The target is a DUF222 domain-containing protein from Actinomycetes, possibly just one domain of it.

Target sequence: MTIEEPQMPSARQIALANVVVDIERSAARIGWDHAPSLYALVHTSQLLAQPDLPEDIAQQIRKGWDGSEEHLSAVIQEDLREDDLEEVLGHLGWPEQVAGAAITVERLVVPPEVEDQAPEDPEEAIQFISNHPSRADVRLAVGALRTGESWCALRTKAFDSDDKVGQGTNLIPNLVDALLASLEPDVD

Starting nanobody, numbered sequentially: QVQLVESGGGLVQAGGSLRLSCAASGSISVIFYMGWYRQAPGKERELVAAIFKGGSTKYADSVKGRFTISRDNAKNTVYLQMNSLKPEDTAVYYCNFLILEDTSSGPKLYIYWGKGTPVTVSS

Predicted complex (target, then binder):
């Protein structure tokens, strides 16, 4: 008998989901209208083993640690430009000790017919969508591990509270694919 | 594409009840929330109620205690039970879904609005 009926996620999947939710909640405390942000996901045990880690930082990390070897910490890298995010991720590589990567990004969502009506010029399309009364503003937090796991969190500006954040594994497949690609070993 | 079909509107006397429903059809991967907005003539569209994937709800203050939002996830359908109706509830009611839709180029996030169902509450 396999364990598929309880649908218990692995410890690794749980750790990824937790750190993605924490990233999204941290972005929510800052607010809206921010550039995309990139994070390295590292095992908390490996982070604590670094010899140059200040002790006050180490104590804060230990307080948040659940003791699991799969527990992940997010290390912010830098803000990114909103345009060309998938292309930028396609050129990234990560040191072997980085277990995964995550991003936060804000998006405008419209009905498909509104998308079809948008001008072909990208700048005109952005203005058309940004001004459309049918739009929704969302924040996405997306994380992926080298081992292939992913997690996404989605917050709407209209319903901006923690208990209204949607979650799932492959909600934003283009971003998930880009993160996974950045984590693959460079064969060239 | 996804289509939203609203039903249940109409004319009712004050103090009466109505139940609105809205069903989404099409290639749906995930529904993030389902909700109801309303718009009376000369007024801005306002939120009435919403229900989220995780089960939490939100209501406008003007309808708390009188209206109940619920859903049937197997049918991708949202309901609004409207009790103790007042003439001030007269409006066109629109359902609204935020959906991850399966498309030929992969899953894509869209917001949908229904065409609206009129509700008239007579005194």

The structures and the effect of every change come from computer prediction, not measurement.

The first trial changes the nanobody's Tyr33 to Asn in CDR1, and the modelled interaction gets much weaker. The tyrosine rests against target Thr156 and Phe159, while the variant cannot be placed reliably. In this setting, a small amide probably cannot replace the ring's packing surface.

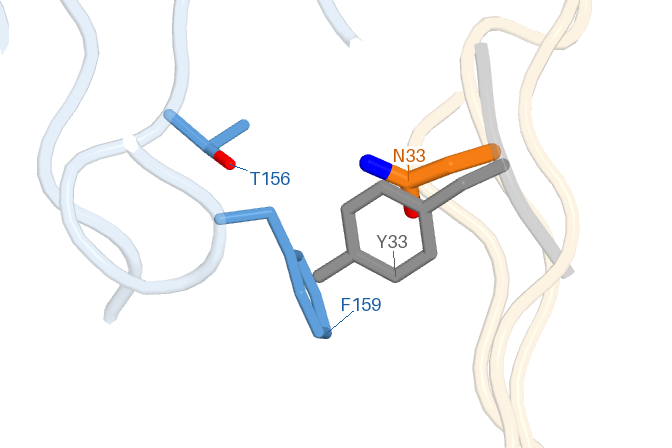
Tyr33 to Asn beside target Thr156 and Phe159, with the old side chain gray, the new one orange and target residues blue. Each close-up shows one of several predicted models, with close polar atoms joined by dashes; the description keeps to bonds found in a majority of the models.

Changing Ile111 to Met in CDR3 is predicted to be strongly deleterious. Isoleucine lies along target Val109, Val110 and Pro111, and with methionine no dependable complex emerges. Both are hydrophobic, so the compact, branched shape may be what matters.

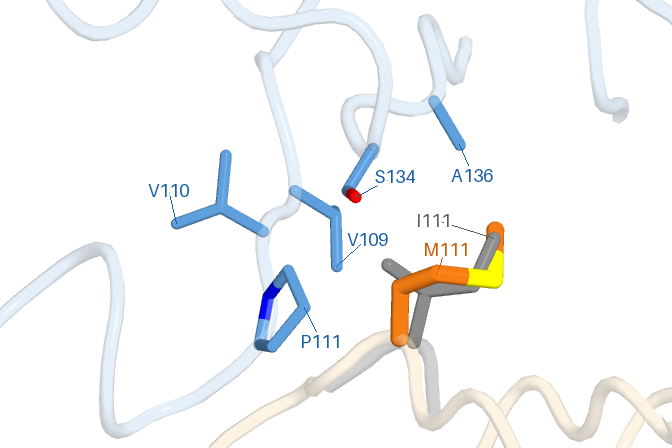
Ile111 to Met near target Val109, Val110 and Pro111.

Tyr33 to Ile ranks far lower than the template, which is still the starting design. Isoleucine keeps the contact with target Phe159 but loses Thr156, suggesting that hydrophobicity alone does not make up for the ring's reach.

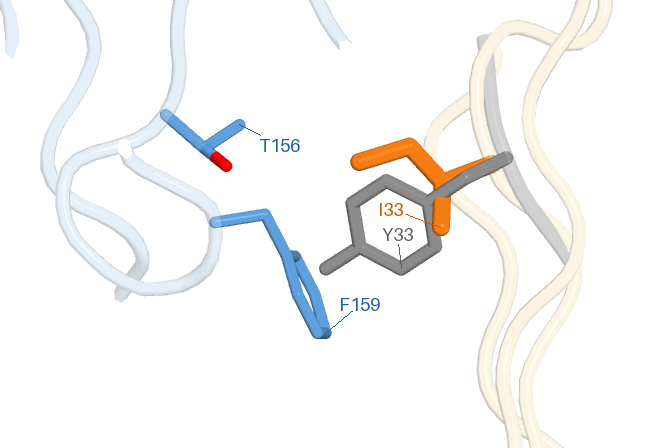
Tyr33 to Ile beside target Thr156 and Phe159.

Phe32 to Trp, also in CDR1, comes out far behind in the prediction. Phenylalanine sits against target Leu154 and Leu171, whereas the tryptophan variant has no trustworthy placement. The larger ring system may not fit this nonpolar patch.

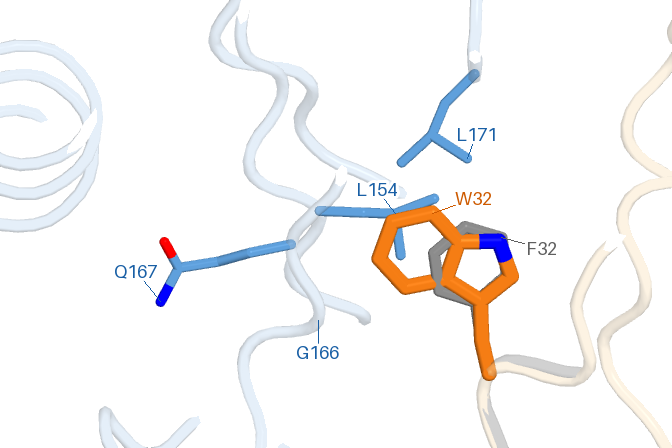
Phe32 to Trp near target Leu154 and Leu171.

The next trial combines Phe52 to Tyr in CDR2 with Leu109 to Trp and Tyr110 to His in CDR3, and it ranks much lower. In the template, Phe52 touches target Phe159 and Lys164, and Leu109 touches target Val109 and Leu154. Tyr110 lies against target Pro112 and Glu115, hydrogen bonding to the latter. The variant's position is uncertain, and the loss cannot be assigned to any one change.

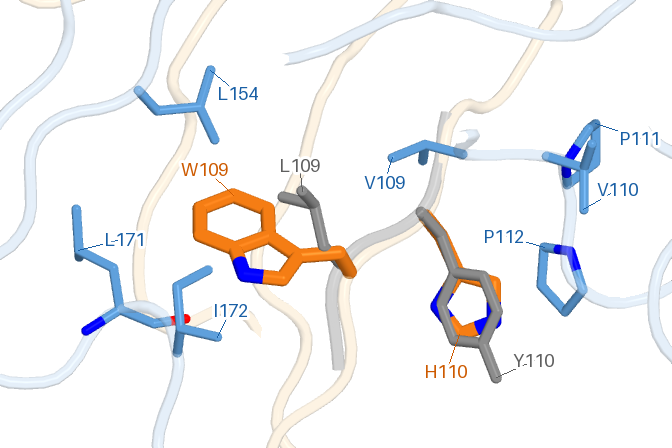
Leu109 to Trp and Tyr110 to His, overlaid on the template's pose near target Val109, Pro112 and Leu154.

With Phe52 to Lys alone, the modelled interaction weakens sharply, and no reliable arrangement is found. The change removes a ring from target Phe159 and would bring a positive charge near target Lys164, either of which could be costly.

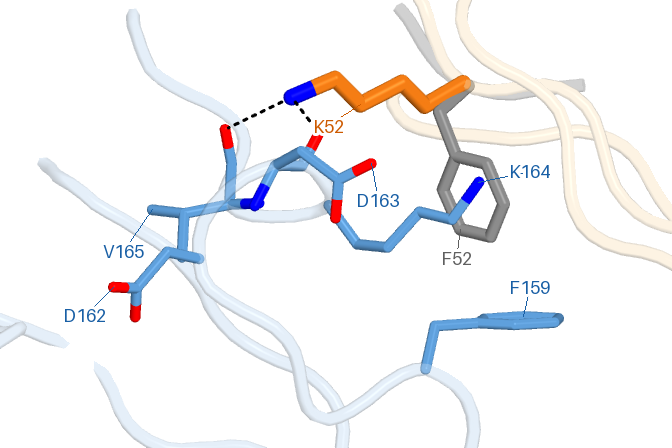
Phe52 to Lys near target Phe159 and Lys164.

Tyr110 to Asp is predicted to be highly deleterious, leaving the docking unresolved. Aspartate has no ring to lay against target Pro112, and its carboxylate would probably repel target Glu115, which the tyrosine hydrogen bonds to.

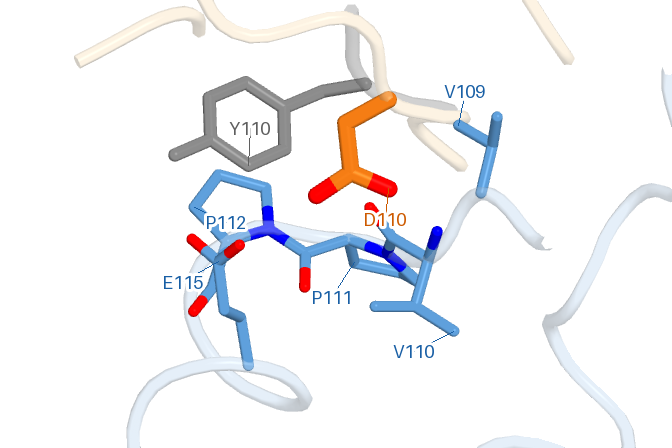
Tyr110 to Asp, overlaid on the template's pose near target Pro112 and Glu115.

Tyr110 to Glu also ranks far lower, again without a credible complex. The extra methylene rescues nothing, which is consistent with an acid being a poor substitute for the ring beside target Glu115.

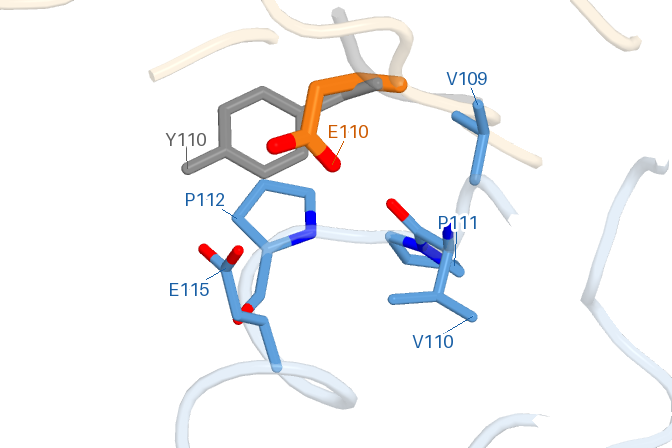
Tyr110 to Glu, overlaid on the template's pose near target Pro112 and Glu115.

Lys58 to Glu in CDR2 makes the modelled interaction stronger. Both residues lie against target Phe159 and Lys164, but glutamate adds a salt bridge to that lysine. Turning neighboring like charges into an attractive pair is the likely benefit, and this variant becomes the template.

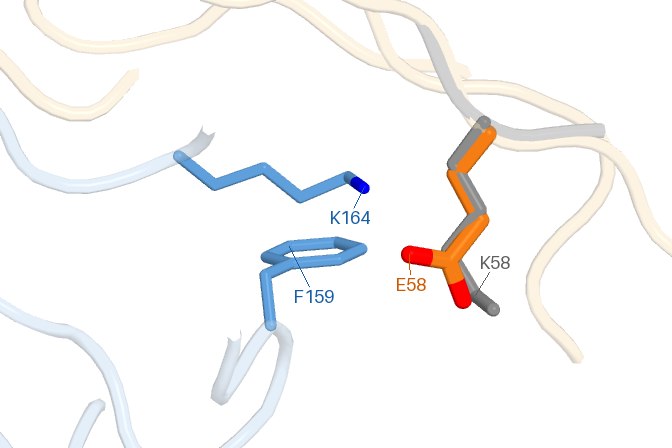
Lys58 to Glu beside target Phe159 and Lys164.

Lys53 to Leu in CDR2 is predicted to be neutral. Lysine only grazes target Gln167, and leucine only grazes Gly166 and Gln167, so little seems to be gained or lost. The template keeps its lysine.

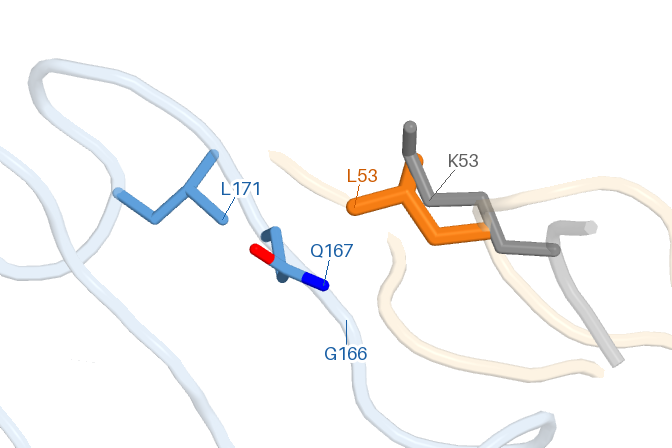
Lys53 to Leu near target Gly166, Gln167 and Leu171.

Together, Lys53 to Thr, Leu109 to Ile and Tyr110 to Trp come out far behind in the prediction. Thr53 has no consistent partner, and Ile109 keeps target Val109 while trading Leu154 for Leu140. Trp110 spreads over target Pro111, Pro112 and Glu115 but lacks the tyrosine's hydrogen bond to Glu115. Losing that bond or the Leu154 contact could matter, though the trial cannot separate them.

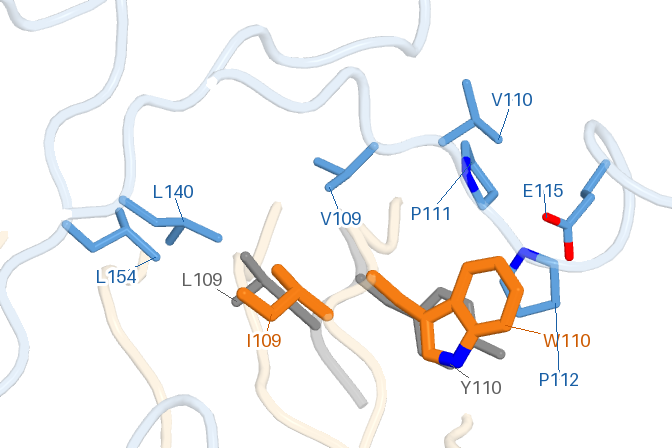
Leu109 to Ile and Tyr110 to Trp near target Val109, Pro112, Glu115, Leu140 and Leu154.

Combining Tyr33 to Asn, Lys53 to Leu and, in CDR3, Pro107 to Asn ranks higher, giving a new template. Asn33 only brushes target Thr156 and Phe159, but Leu53 now settles against target Gly166 and Leu171. Asn107 keeps the proline's contact with target Pro173 and adds a backbone hydrogen bond to target Asn174.

Other nanobody residues adjust too. Leu98 reaches target Leu154, while Leu100 leaves target Leu171. Ile111 gives up packing against target Val110 and Pro111, gaining contact with Ala136 and a backbone-to-backbone hydrogen bond with Val110.

Asn33 alone is strongly deleterious in the starting design, and Leu53 alone is neutral, so their effects appear to depend on context. Asn107 is never tested alone, and the credit belongs to the combination.

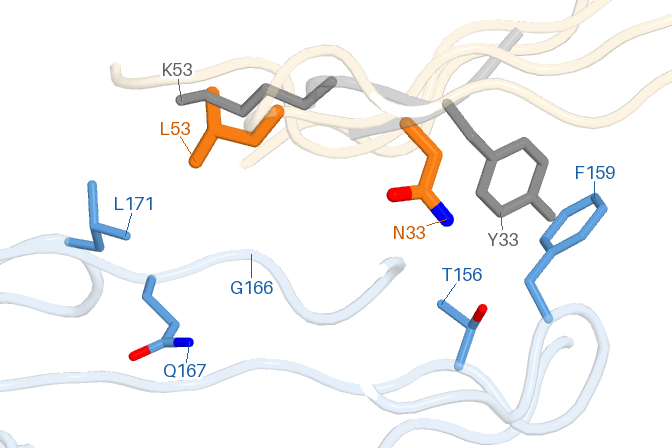
Tyr33 to Asn and Lys53 to Leu near target Thr156, Phe159, Gly166 and Leu171.

Applying Asn33 to Tyr, Glu58 to Lys and Ile111 to Thr makes the modelled interaction much weaker. Tyr33 regains its packing against target Thr156 and Phe159, but Lys58 forfeits the salt bridge to target Lys164. Thr111 retains target Val109 and the backbone bond to Val110, and swaps Ala136 for packing against Val110 and Pro111. The nanobody's Val30 and Leu98 also pick up target Leu171 and Val109, respectively. The lost salt bridge fits the earlier result at position 58, and a polar threonine may suit its nonpolar surroundings poorly, but neither is isolated here.

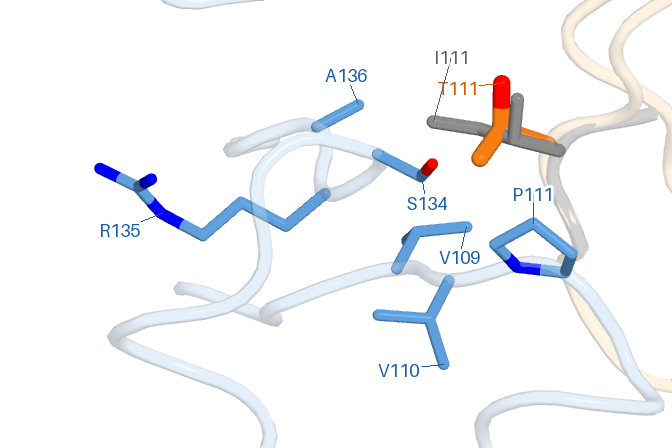
Ile111 to Thr near target Val109, Val110, Pro111 and Ala136.

Phe32 to Ile ranks far below the template. Phenylalanine now spans target Leu154, Leu171 and Ile172, while isoleucine reaches only Leu154. In CDR3, Leu100 returns to target Leu171, Leu98 loses target Leu154, and Ile111 shifts from target Ala136 back to Val110 and Pro111. Taken with the tryptophan result, this suggests the patch suits a flat ring of phenylalanine's size.

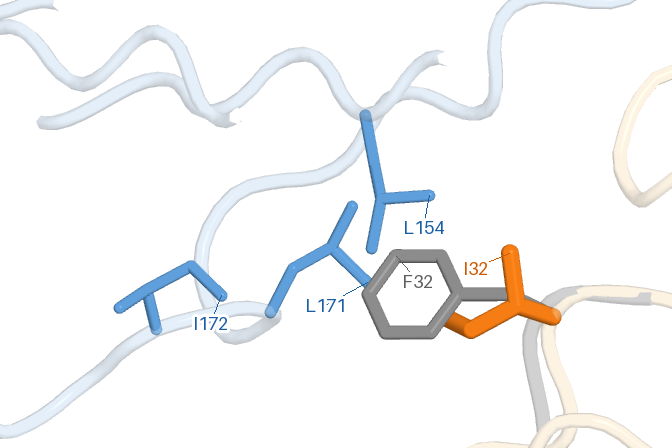
Phe32 to Ile beside target Leu154, Leu171 and Ile172.

Tyr112 to Arg in CDR3 is predicted to be beneficial and is kept. Both side chains rest on target Pro112, and arginine shows no new salt bridge. Elsewhere, the nanobody's Asn107 gains another hydrogen bond to target Asn174 and loses its contact with Pro173. The effect may be indirect, since the contacts at position 112 do not explain it.

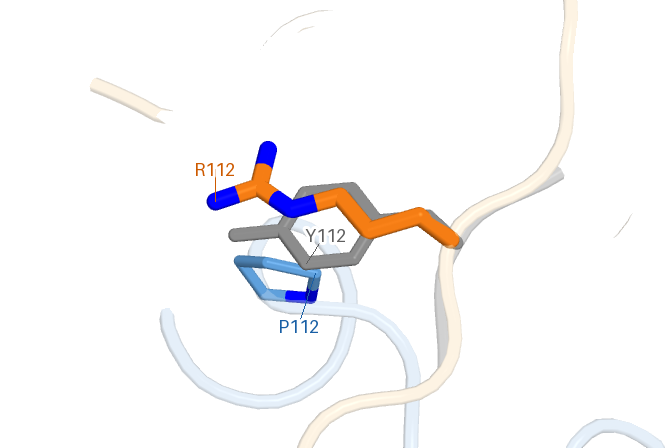
Tyr112 to Arg beside target Pro112.

This last variant is the best overall, ranking far above the start with a confidently predicted interface. It carries Tyr33 to Asn, Lys53 to Leu, Lys58 to Glu, Pro107 to Asn and Tyr112 to Arg.

Final sequence: QVQLVESGGGLVQAGGSLRLSCAASGSISVIFNMGWYRQAPGKERELVAAIFLGGSTEYADSVKGRFTISRDNAKNTVYLQMNSLKPEDTAVYYCNFLILEDTSSGNKLYIRWGKGTPVTVSS

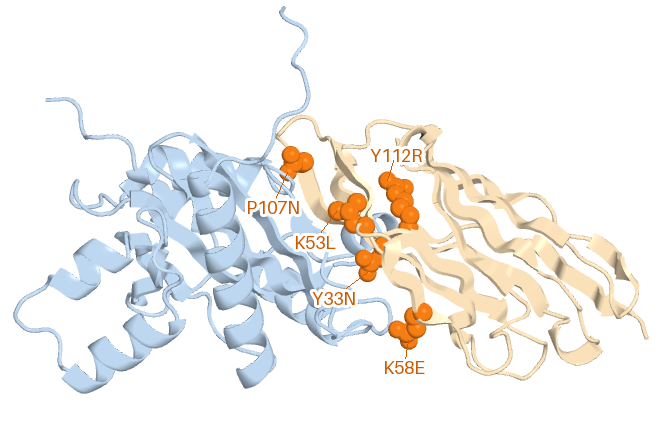
The whole final complex, with the target pale blue, the nanobody pale orange and side chains that differ from the start as orange spheres.

Against this target, the predictions favor closely fitted nonpolar side chains supported by a few polar pairings. The nanobody's Phe32 covers target Leu154, Leu171 and Ile172, with Leu53 and Leu98 adding to that patch. Around target Phe159 and Lys164, they favor phenylalanine at binder position 52 and glutamate at 58. The nanobody's Leu47 and Ala50 also meet Phe159, and its Ser56 hydrogen bonds to the backbone of target Asp163, though these three are never varied.

In CDR3, the favored pattern is branched hydrophobes, Leu109 and Ile111, against target Val109. Between them, Tyr110 offers a ring to target Pro112 and a hydrogen bond to target Glu115, which also forms a salt bridge with the nanobody's Lys108. Asn107 bonds to target Asn174, and arginine is preferred to tyrosine at binder position 112. Asn33 hydrogen bonds to target Thr156 in the final model, but is favored only alongside the other retained changes.

On the binder, the predictions argue against acids at 110, lysine at 52 or 58, tryptophan or isoleucine at 32, methionine at 111, and swapping Tyr33 for asparagine or isoleucine with no other change.